Substitutions in a minibinder against a Methylobacterium discoidin domain protein

The target is a discoidin domain-containing protein from Methylobacterium.

Target sequence: MRDWTHNFGAVNAIAPAVLTDDPAAITIDRSGYDAVTFVLMLGVGGITFTNTNRIDFIVEHSDDGATWEAVDPTNLLGATPDASGIVLSQRTAHPAATVHRFGYVDGTVGDRRYVRLRADFNGTHGTGTPIAALAVLGNARTMPMAA

Starting binder: SEEDLELLEILASFFVQAQEAAKEKGAPYNPEYYDRVFEIMEEALERYREGESPEDLEREMQDFL

Here is the predicted structure of the unmutated complex.
Amino acid sequence: MRDWTHNFGAVNAIAPAVLTDDPAAITIDRSGYDAVTFVLMLGVGGITFTNTNRIDFIVEHSDDGATWEAVDPTNLLGATPDASGIVLSQRTAHPAATVHRFGYVDGTVGDRRYVRLRADFNGTHGTGTPIAALAVLGNARTMPMAA
Amino acid sequence: SEEDLELLEILASFFVQAQEAAKEKGAPYNPEYYDRVFEIMEEALERYREGESPEDLEREMQDFL
Repeated sequence: MRDWTHNFGAVNAIAPAVLTDDPAAITIDRSGYDAVTFVLMLGVGGITFTNTNRIDFIVEHSDDGATWEAVDPTNLLGATPDASGIVLSQRTAHPAATVHRFGYVDGTVGDRRYVRLRADFNGTHGTGTPIAALAVLGNARTMPMAA
Repeated sequence: SEEDLELLEILASFFVQAQEAAKEKGAPYNPEYYDRVFEIMEEALERYREGESPEDLEREMQDFL
């Protein structure tokens, strides 16, 4: 039972869609791996983002898949979460597609078995925003490259 | 694995190129186009899981653009 999720390669962290509100969060079970590499793809949508009409991307981790805590800065490589776990807050004009790469690792507070990247939509979002995110489970940090 | 990361980068590159192509055609805000882009990406991921190489999948996805 060594390859519980290994046979699937990359897994969805956010299911690809043109979104106007929060998608269902996807729980990633990292049992047997020491790192998760995320790639978040954020396209130009039909709105202009503002502080009110915005999307916050949040990384959280959990021991049991039910009670979730924000990751702290030592848990991430390639991004710096705030106290709420926000790694990216899209609240200004977004004239081109962007790709954001970051990894989840064992931090000062330890790591947890479950991790997720969720999108928290605030305000109104018109015709939506194309969003996708993928995750790769690994045993070595394959650090995101500079954007 | 290295192949998993290669697939990730191929999908990310395709997404960016698709957006740039839409901008060049004057239609950067077309949800139906992005539904199709994502469908292609999900099909590629499924085919990768079934054993197809990232290089072959990249070549096929480029034909969409």

Every structure and change in binding described here comes from a computer model's assessment of predicted interfaces, not from measurement.

The first round puts tyrosine in place of the binder's Phe15, a first-helix residue lying against the target's Met41, Leu42, Gly43, Ala97 and Pro130. This is predicted to be strongly deleterious. The model can no longer place the binder reliably. Tyrosine adds only a hydroxyl, so the likely explanation is a closely fitting, nonpolar site with little room for an extra polar group.

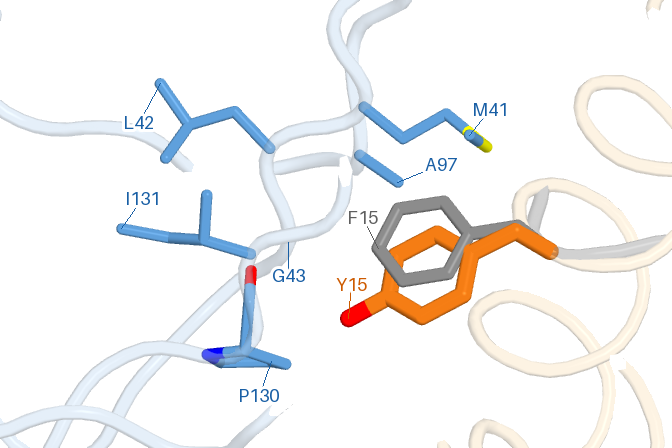
Tyrosine (orange) in place of the binder's Phe15 (gray), laid onto the earlier pose, with the target's Met41, Leu42, Gly43, Ala97 and Pro130 in blue. The close-ups each come from a single predicted structure, whose polar contacts are dashed; the text goes by what most predictions agree on, which may be fewer bonds.

Next comes leucine in place of Phe38, on the binder's second helix, where the ring covers the target's Pro16, Ala17, Pro130, Ile131 and Ala132. The modelled interface deteriorates sharply, and no dependable binding arrangement emerges. Leucine is hydrophobic too, but it probably cannot span these small side chains as a flat ring does.

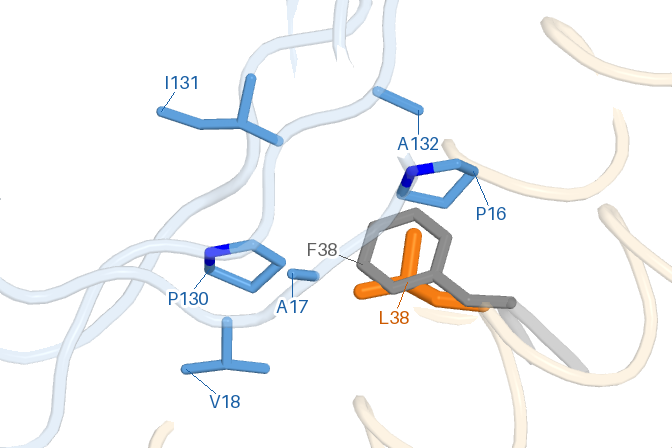
Leucine in place of Phe38, near the target's Pro16, Ala17 and Pro130 to Ala132.

Round three tries threonine in place of the binder's Phe15, the ring resting on the target's Met41 to Gly43, Ala97 and Pro130. The result is computed to be highly unfavorable, with the binder's position uncertain. Threonine would leave much of the site empty, and its branching near the backbone suits a helix poorly.

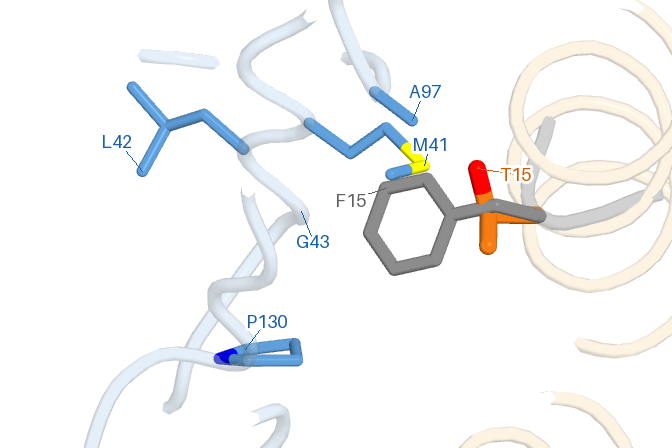
Threonine in place of Phe15, laid onto the earlier pose, beside the target's Met41, Ala97 and Pro130.

With glutamine in place of Glu20, round four alters a first-helix residue of the binder that only grazes the target's Ala96. The substitution is predicted to be neutral and is not kept. Glutamine makes no consistent contact with the target, which suggests that the charge at this peripheral position matters little.

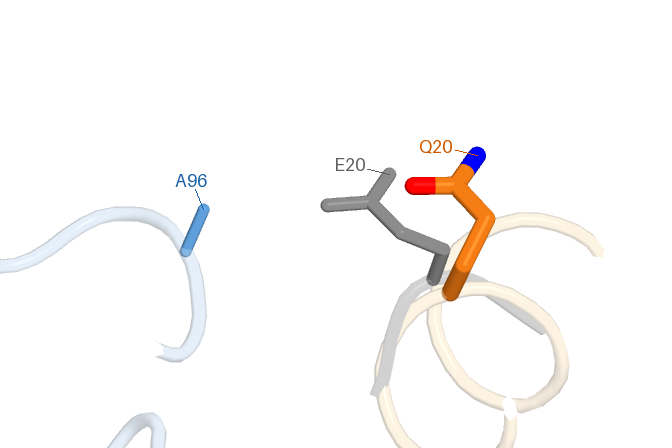
Glutamine in place of Glu20, with the target's Ala96.

Round five places phenylalanine in place of the binder's Ala12, whose methyl group sits against Met41 and Val99 on the target's strands. It is predicted to impair binding severely, and the model finds no trustworthy pose. The first helix presumably lies so close to the target here that a ring would push it away.

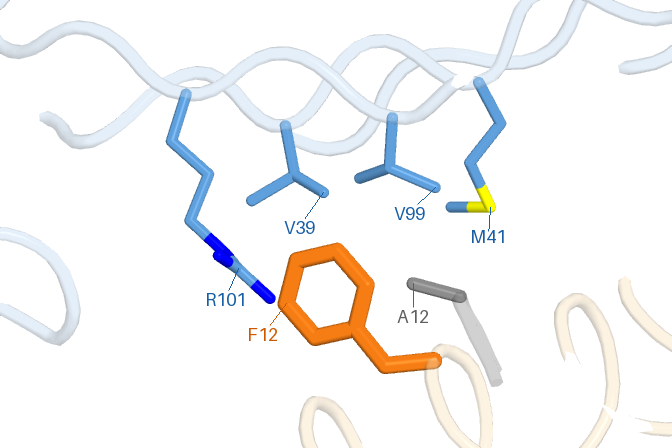
Phenylalanine in place of Ala12, near the target's Val39, Met41, Val99 and Arg101.

Alanine in place of Pro31 follows. This proline, at the start of the binder's second helix, just brushes the target's Val18 and Thr127. The change is computed to be unfavorable, and the docking becomes uncertain. Such faint contacts hardly explain that; proline's rigidity may help set the junction between loop and helix.

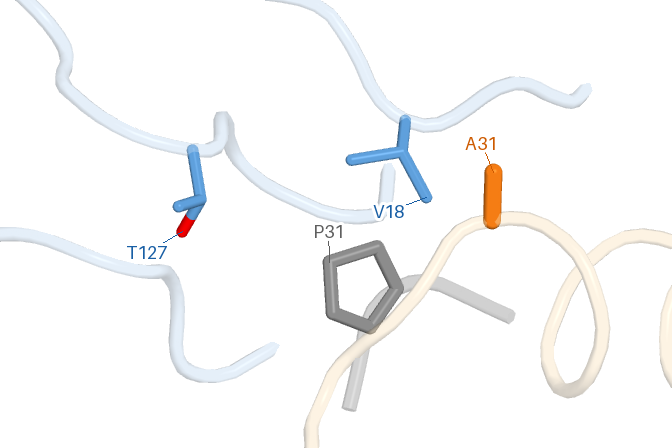
Alanine in place of Pro31, with the target's Val18 and Thr127.

In round seven the substitution is tyrosine in place of Leu45, a second-helix residue of the binder that leans on the target's Ala10. The modelled interface deteriorates. Tyrosine keeps that contact and even adds a hydrogen bond to the Ala10 backbone. However, the binder's Asp4 loses the target's Gly9, and its Leu5 loses Thr37 and Val136. The larger ring seems to gain a local bond at the cost of unseating the start of the first helix.

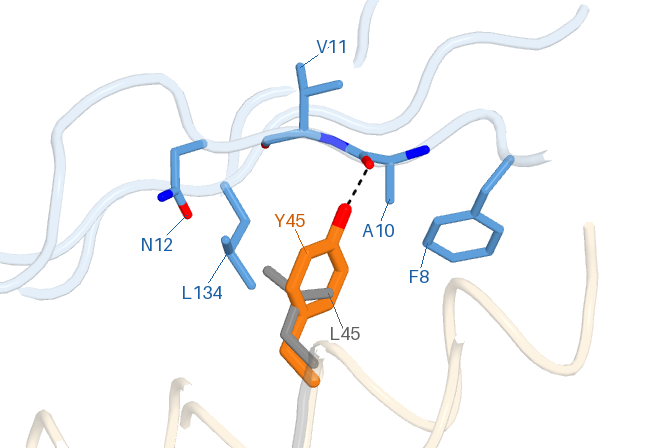
Tyrosine in place of Leu45, near the target's Phe8, Ala10, Val11, Asn12 and Leu134.

Round eight tests tyrosine in place of the binder's Phe38, over the target's Pro16, Ala17 and Pro130 to Ala132. The prediction is deleterious, without a reliable pose, though less so than for leucine. Keeping the ring probably preserves some of the fit, while the hydroxyl may be awkward to accommodate on this nonpolar patch.

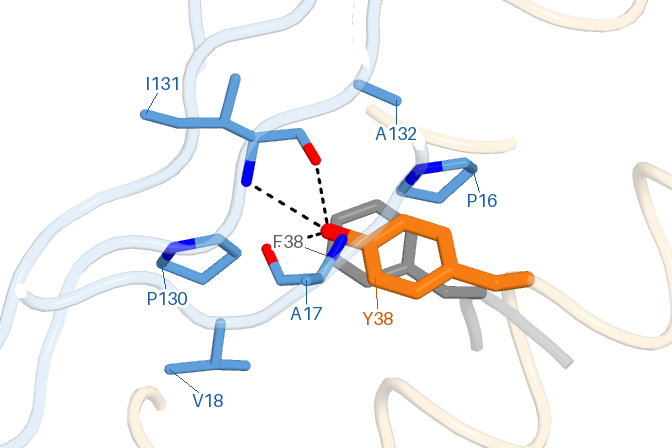
Tyrosine in place of Phe38, with the target's Pro16 to Val18 and Pro130 to Ala132.

Round nine has leucine in place of the binder's Phe15, which nestles among the target's Met41, Leu42, Gly43, Ala97 and Pro130. Predicted binding is badly impaired, and the binder has no well-defined placement. Leucine is nonpolar and comfortable in a helix, so those qualities alone appear insufficient. The site likely needs the ring's reach and flat shape.

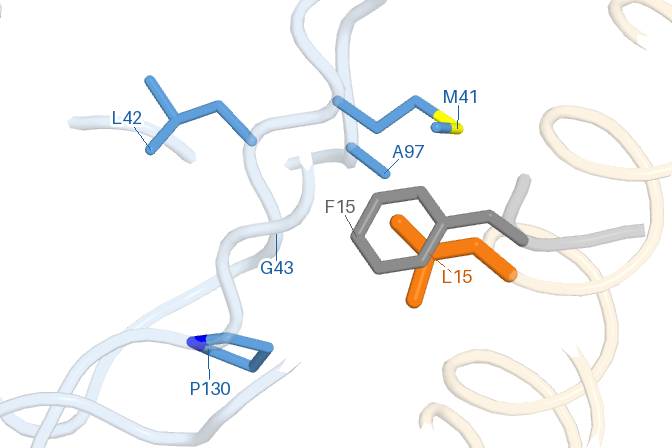
Leucine in place of Phe15, beside the target's Met41 to Gly43, Ala97 and Pro130.

The tenth round uses leucine in place of Tyr34, which extends from the binder's second helix to the target's Pro130. This is computed to be unfavorable, and the pose is again in doubt. Aromatic rings stack well against proline, and the shorter leucine may not reproduce that contact. The running best is still the starting design.

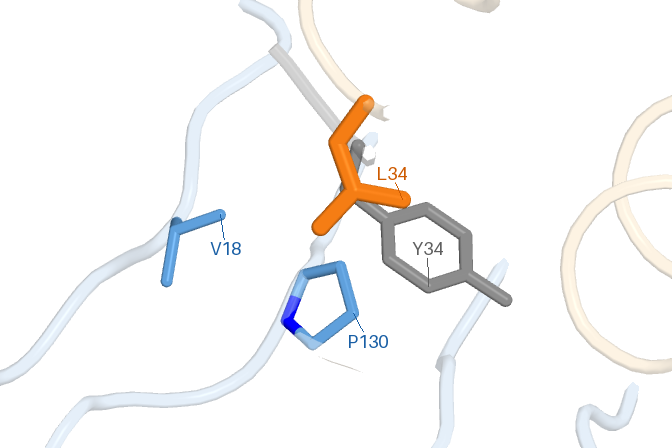
Leucine in place of Tyr34, with the target's Val18 and Pro130.

Round eleven brings methionine in place of Leu5, early in the binder's first helix, where leucine touches the target's Thr37, Val136 and Thr142. The substitution is predicted to be beneficial, and it joins the running best. Methionine retains Thr37 and Val136 but not Thr142. The contacts do not explain the gain, although a flexible, unbranched side chain may settle more easily on this surface.

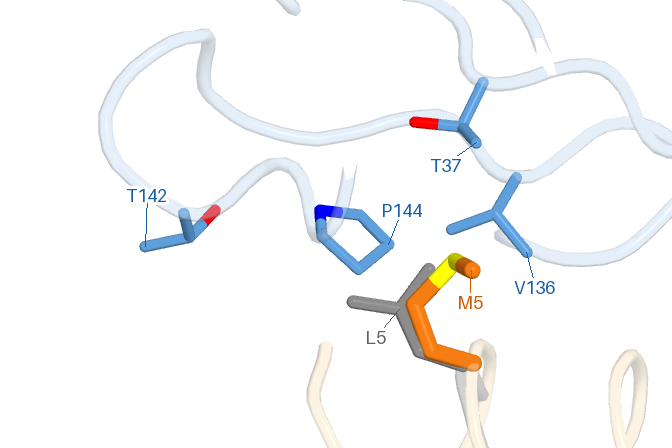
Methionine in place of Leu5, near the target's Thr37, Val136, Thr142 and Pro144.

On that background, round twelve sets glutamate in place of Gly51, in the binder loop after the second helix. The glycine's backbone hydrogen-bonds to the target's Arg2. A large deterioration of the modelled interface results. Glutamate holds no lasting contact with the target, and a new contact between the binder's Tyr29 and the target's Val18 does not compensate. Glycine can adopt backbone angles that strain other residues, and this turn may depend on them.

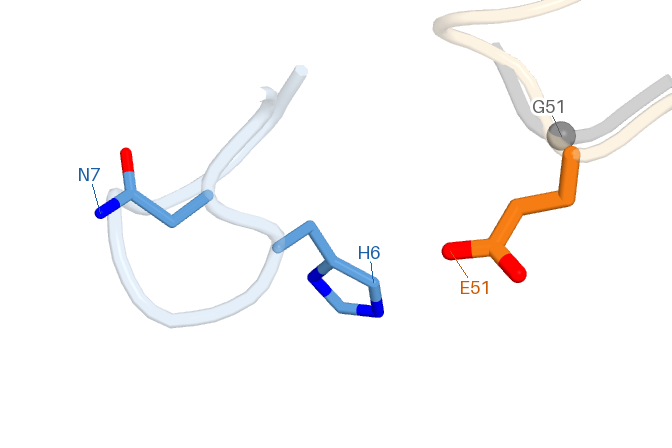
Glutamate in place of Gly51, with the target's His6 and Asn7.

Round thirteen introduces alanine in place of Leu8, a first-helix residue of the binder packed against the target's Val39, Leu134, Ala135 and Val136. This is predicted to improve binding, so the running best now carries both Met5 and Ala8. Alanine only skims Val39, Leu134 and Val136. Elsewhere, the binder's Arg49 picks up packing against the target's Phe8, while its Asp4 loses Val136. Leucine may have been somewhat crowded, with the small, helix-friendly alanine letting the binder sit more comfortably.

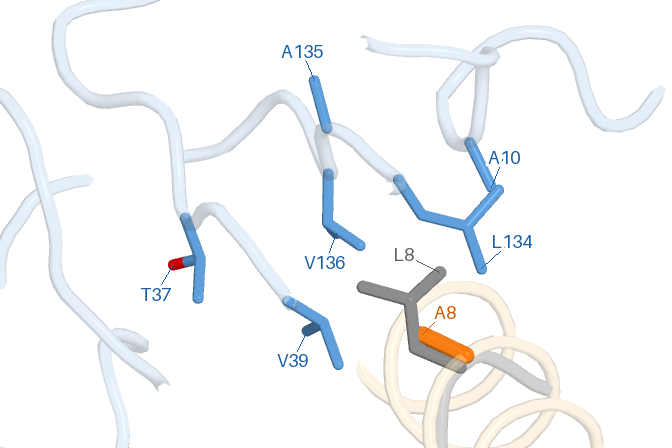
Alanine in place of Leu8, near the target's Val39 and Leu134 to Val136.

Next is asparagine in place of Glu42, on the binder's second helix. Here glutamate hydrogen-bonds to the target's Asn12 and rests on Pro16. The computed effect is neutral, leaving the running best unchanged. Asparagine preserves both interactions, and the binder's Phe38 gains contact with the target's Val18. A hydrogen-bonding group seems to suffice, with or without a charge.

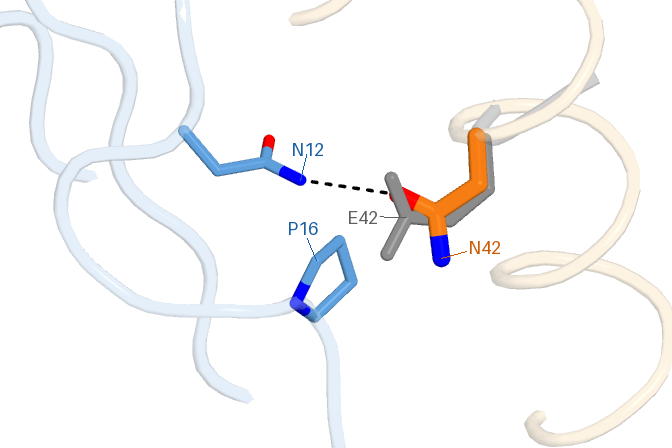
Asparagine in place of Glu42, with the target's Asn12 and Pro16.

Round fifteen looks at leucine in place of Asp4, near the binder's amino terminus and against the target's Gly9. The modelled interface neither improves nor deteriorates, and aspartate stays. Leucine keeps Gly9 and also reaches Val136, but extra nonpolar contact at this edge apparently adds little.

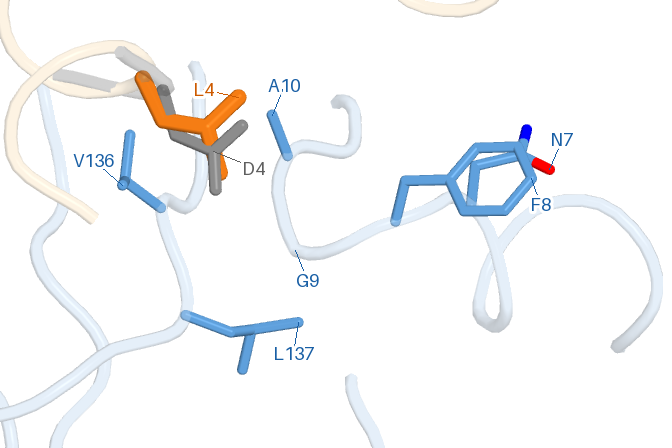
Leucine in place of Asp4, near the target's Asn7 to Ala10, Val136 and Leu137.

In round sixteen, leucine in place of Pro28 changes the loop between the binder's first two helices, where proline makes only glancing contact with the target's Val44. It is computed to be favorable and is carried into the running best. Leucine packs properly against Val44, while the binder's neighboring Tyr29 gives up Val44 and Gly45. The binder's Phe15, Gln19 and Phe38 also gain the target's Ile131, Gly43 and Val18, respectively. Better hydrophobic cover for Val44, together with a small resettling of the interface, plausibly accounts for the gain.

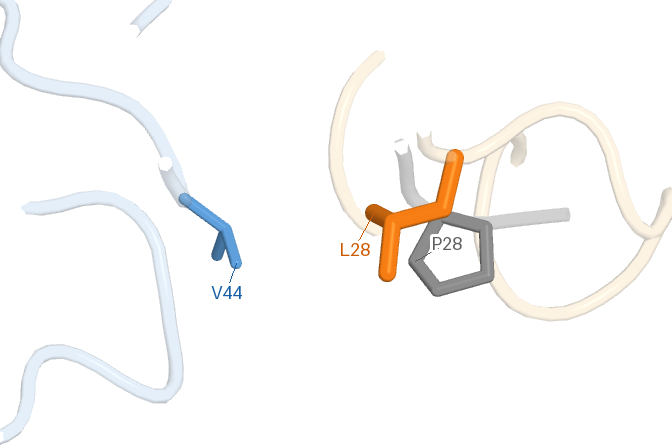
Leucine in place of Pro28, with the target's Val44.

Round seventeen puts isoleucine in place of the binder's Phe15, which now contacts the target's Ile131 as well as Met41 to Gly43, Ala97 and Pro130. This is predicted to be strongly deleterious, with no convincing pose, and it is dropped. Like leucine and threonine, isoleucine probably cannot fill the space the ring occupies.

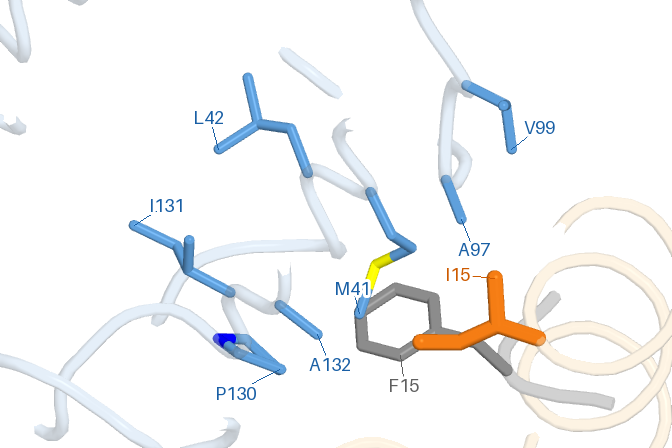
Isoleucine in place of Phe15, near the target's Met41, Leu42, Ala97, Pro130 and Ile131.

The best design overall has methionine in place of Leu5, alanine in place of Leu8 and leucine in place of Pro28. Its interface is modelled with confidence, and it is predicted to bind far better than the starting design.

Final binder: SEEDMELAEILASFFVQAQEAAKEKGALYNPEYYDRVFEIMEEALERYREGESPEDLEREMQDFL

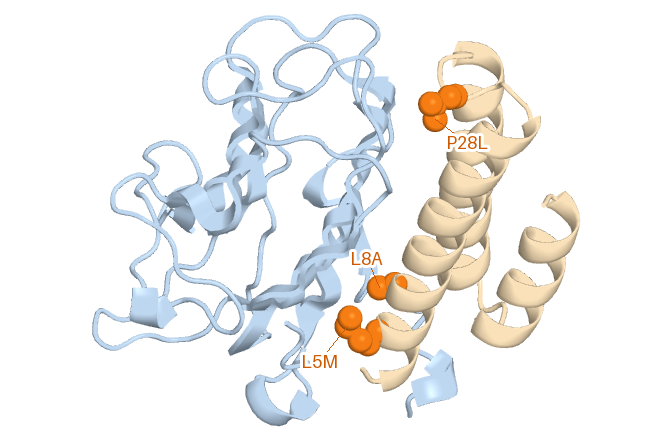
The final complex, with the target in pale blue, the binder in pale orange and the side chains that differ from the start as orange spheres.

For this target, the predictions favor a nonpolar center built on the binder's Phe15 and Phe38. The first covers the target's Met41 to Gly43, Ala97 and Pro130, and the second covers Pro16 to Val18 and Pro130. Neither tolerates the smaller side chains tried, or tyrosine's added hydroxyl. The binder's Tyr34, also on the target's Pro130, is preferred to leucine.

Around that center, fit appears to matter more than bulk. The model favors alanine at binder positions 8 and 12, facing the target's strands, methionine at 5 against Thr37 and Val136, leucine at 28 against Val44, and leucine at 45 against Ala10. It disfavors the aromatic rings tried at 12 and 45, and the replacements tried for Pro31 and Gly51, which probably shape the binder's backbone.

The favored design also retains a salt bridge from its Glu9 to the target's Arg101, and hydrogen bonds from its Gln19, Lys23 and Arg49 to the target backbone at Val44, Pro95 and Ala10, though none of these residues was varied. Binder positions 4, 20 and 42 look more forgiving, each accepting the substitution tried with no predicted gain or loss.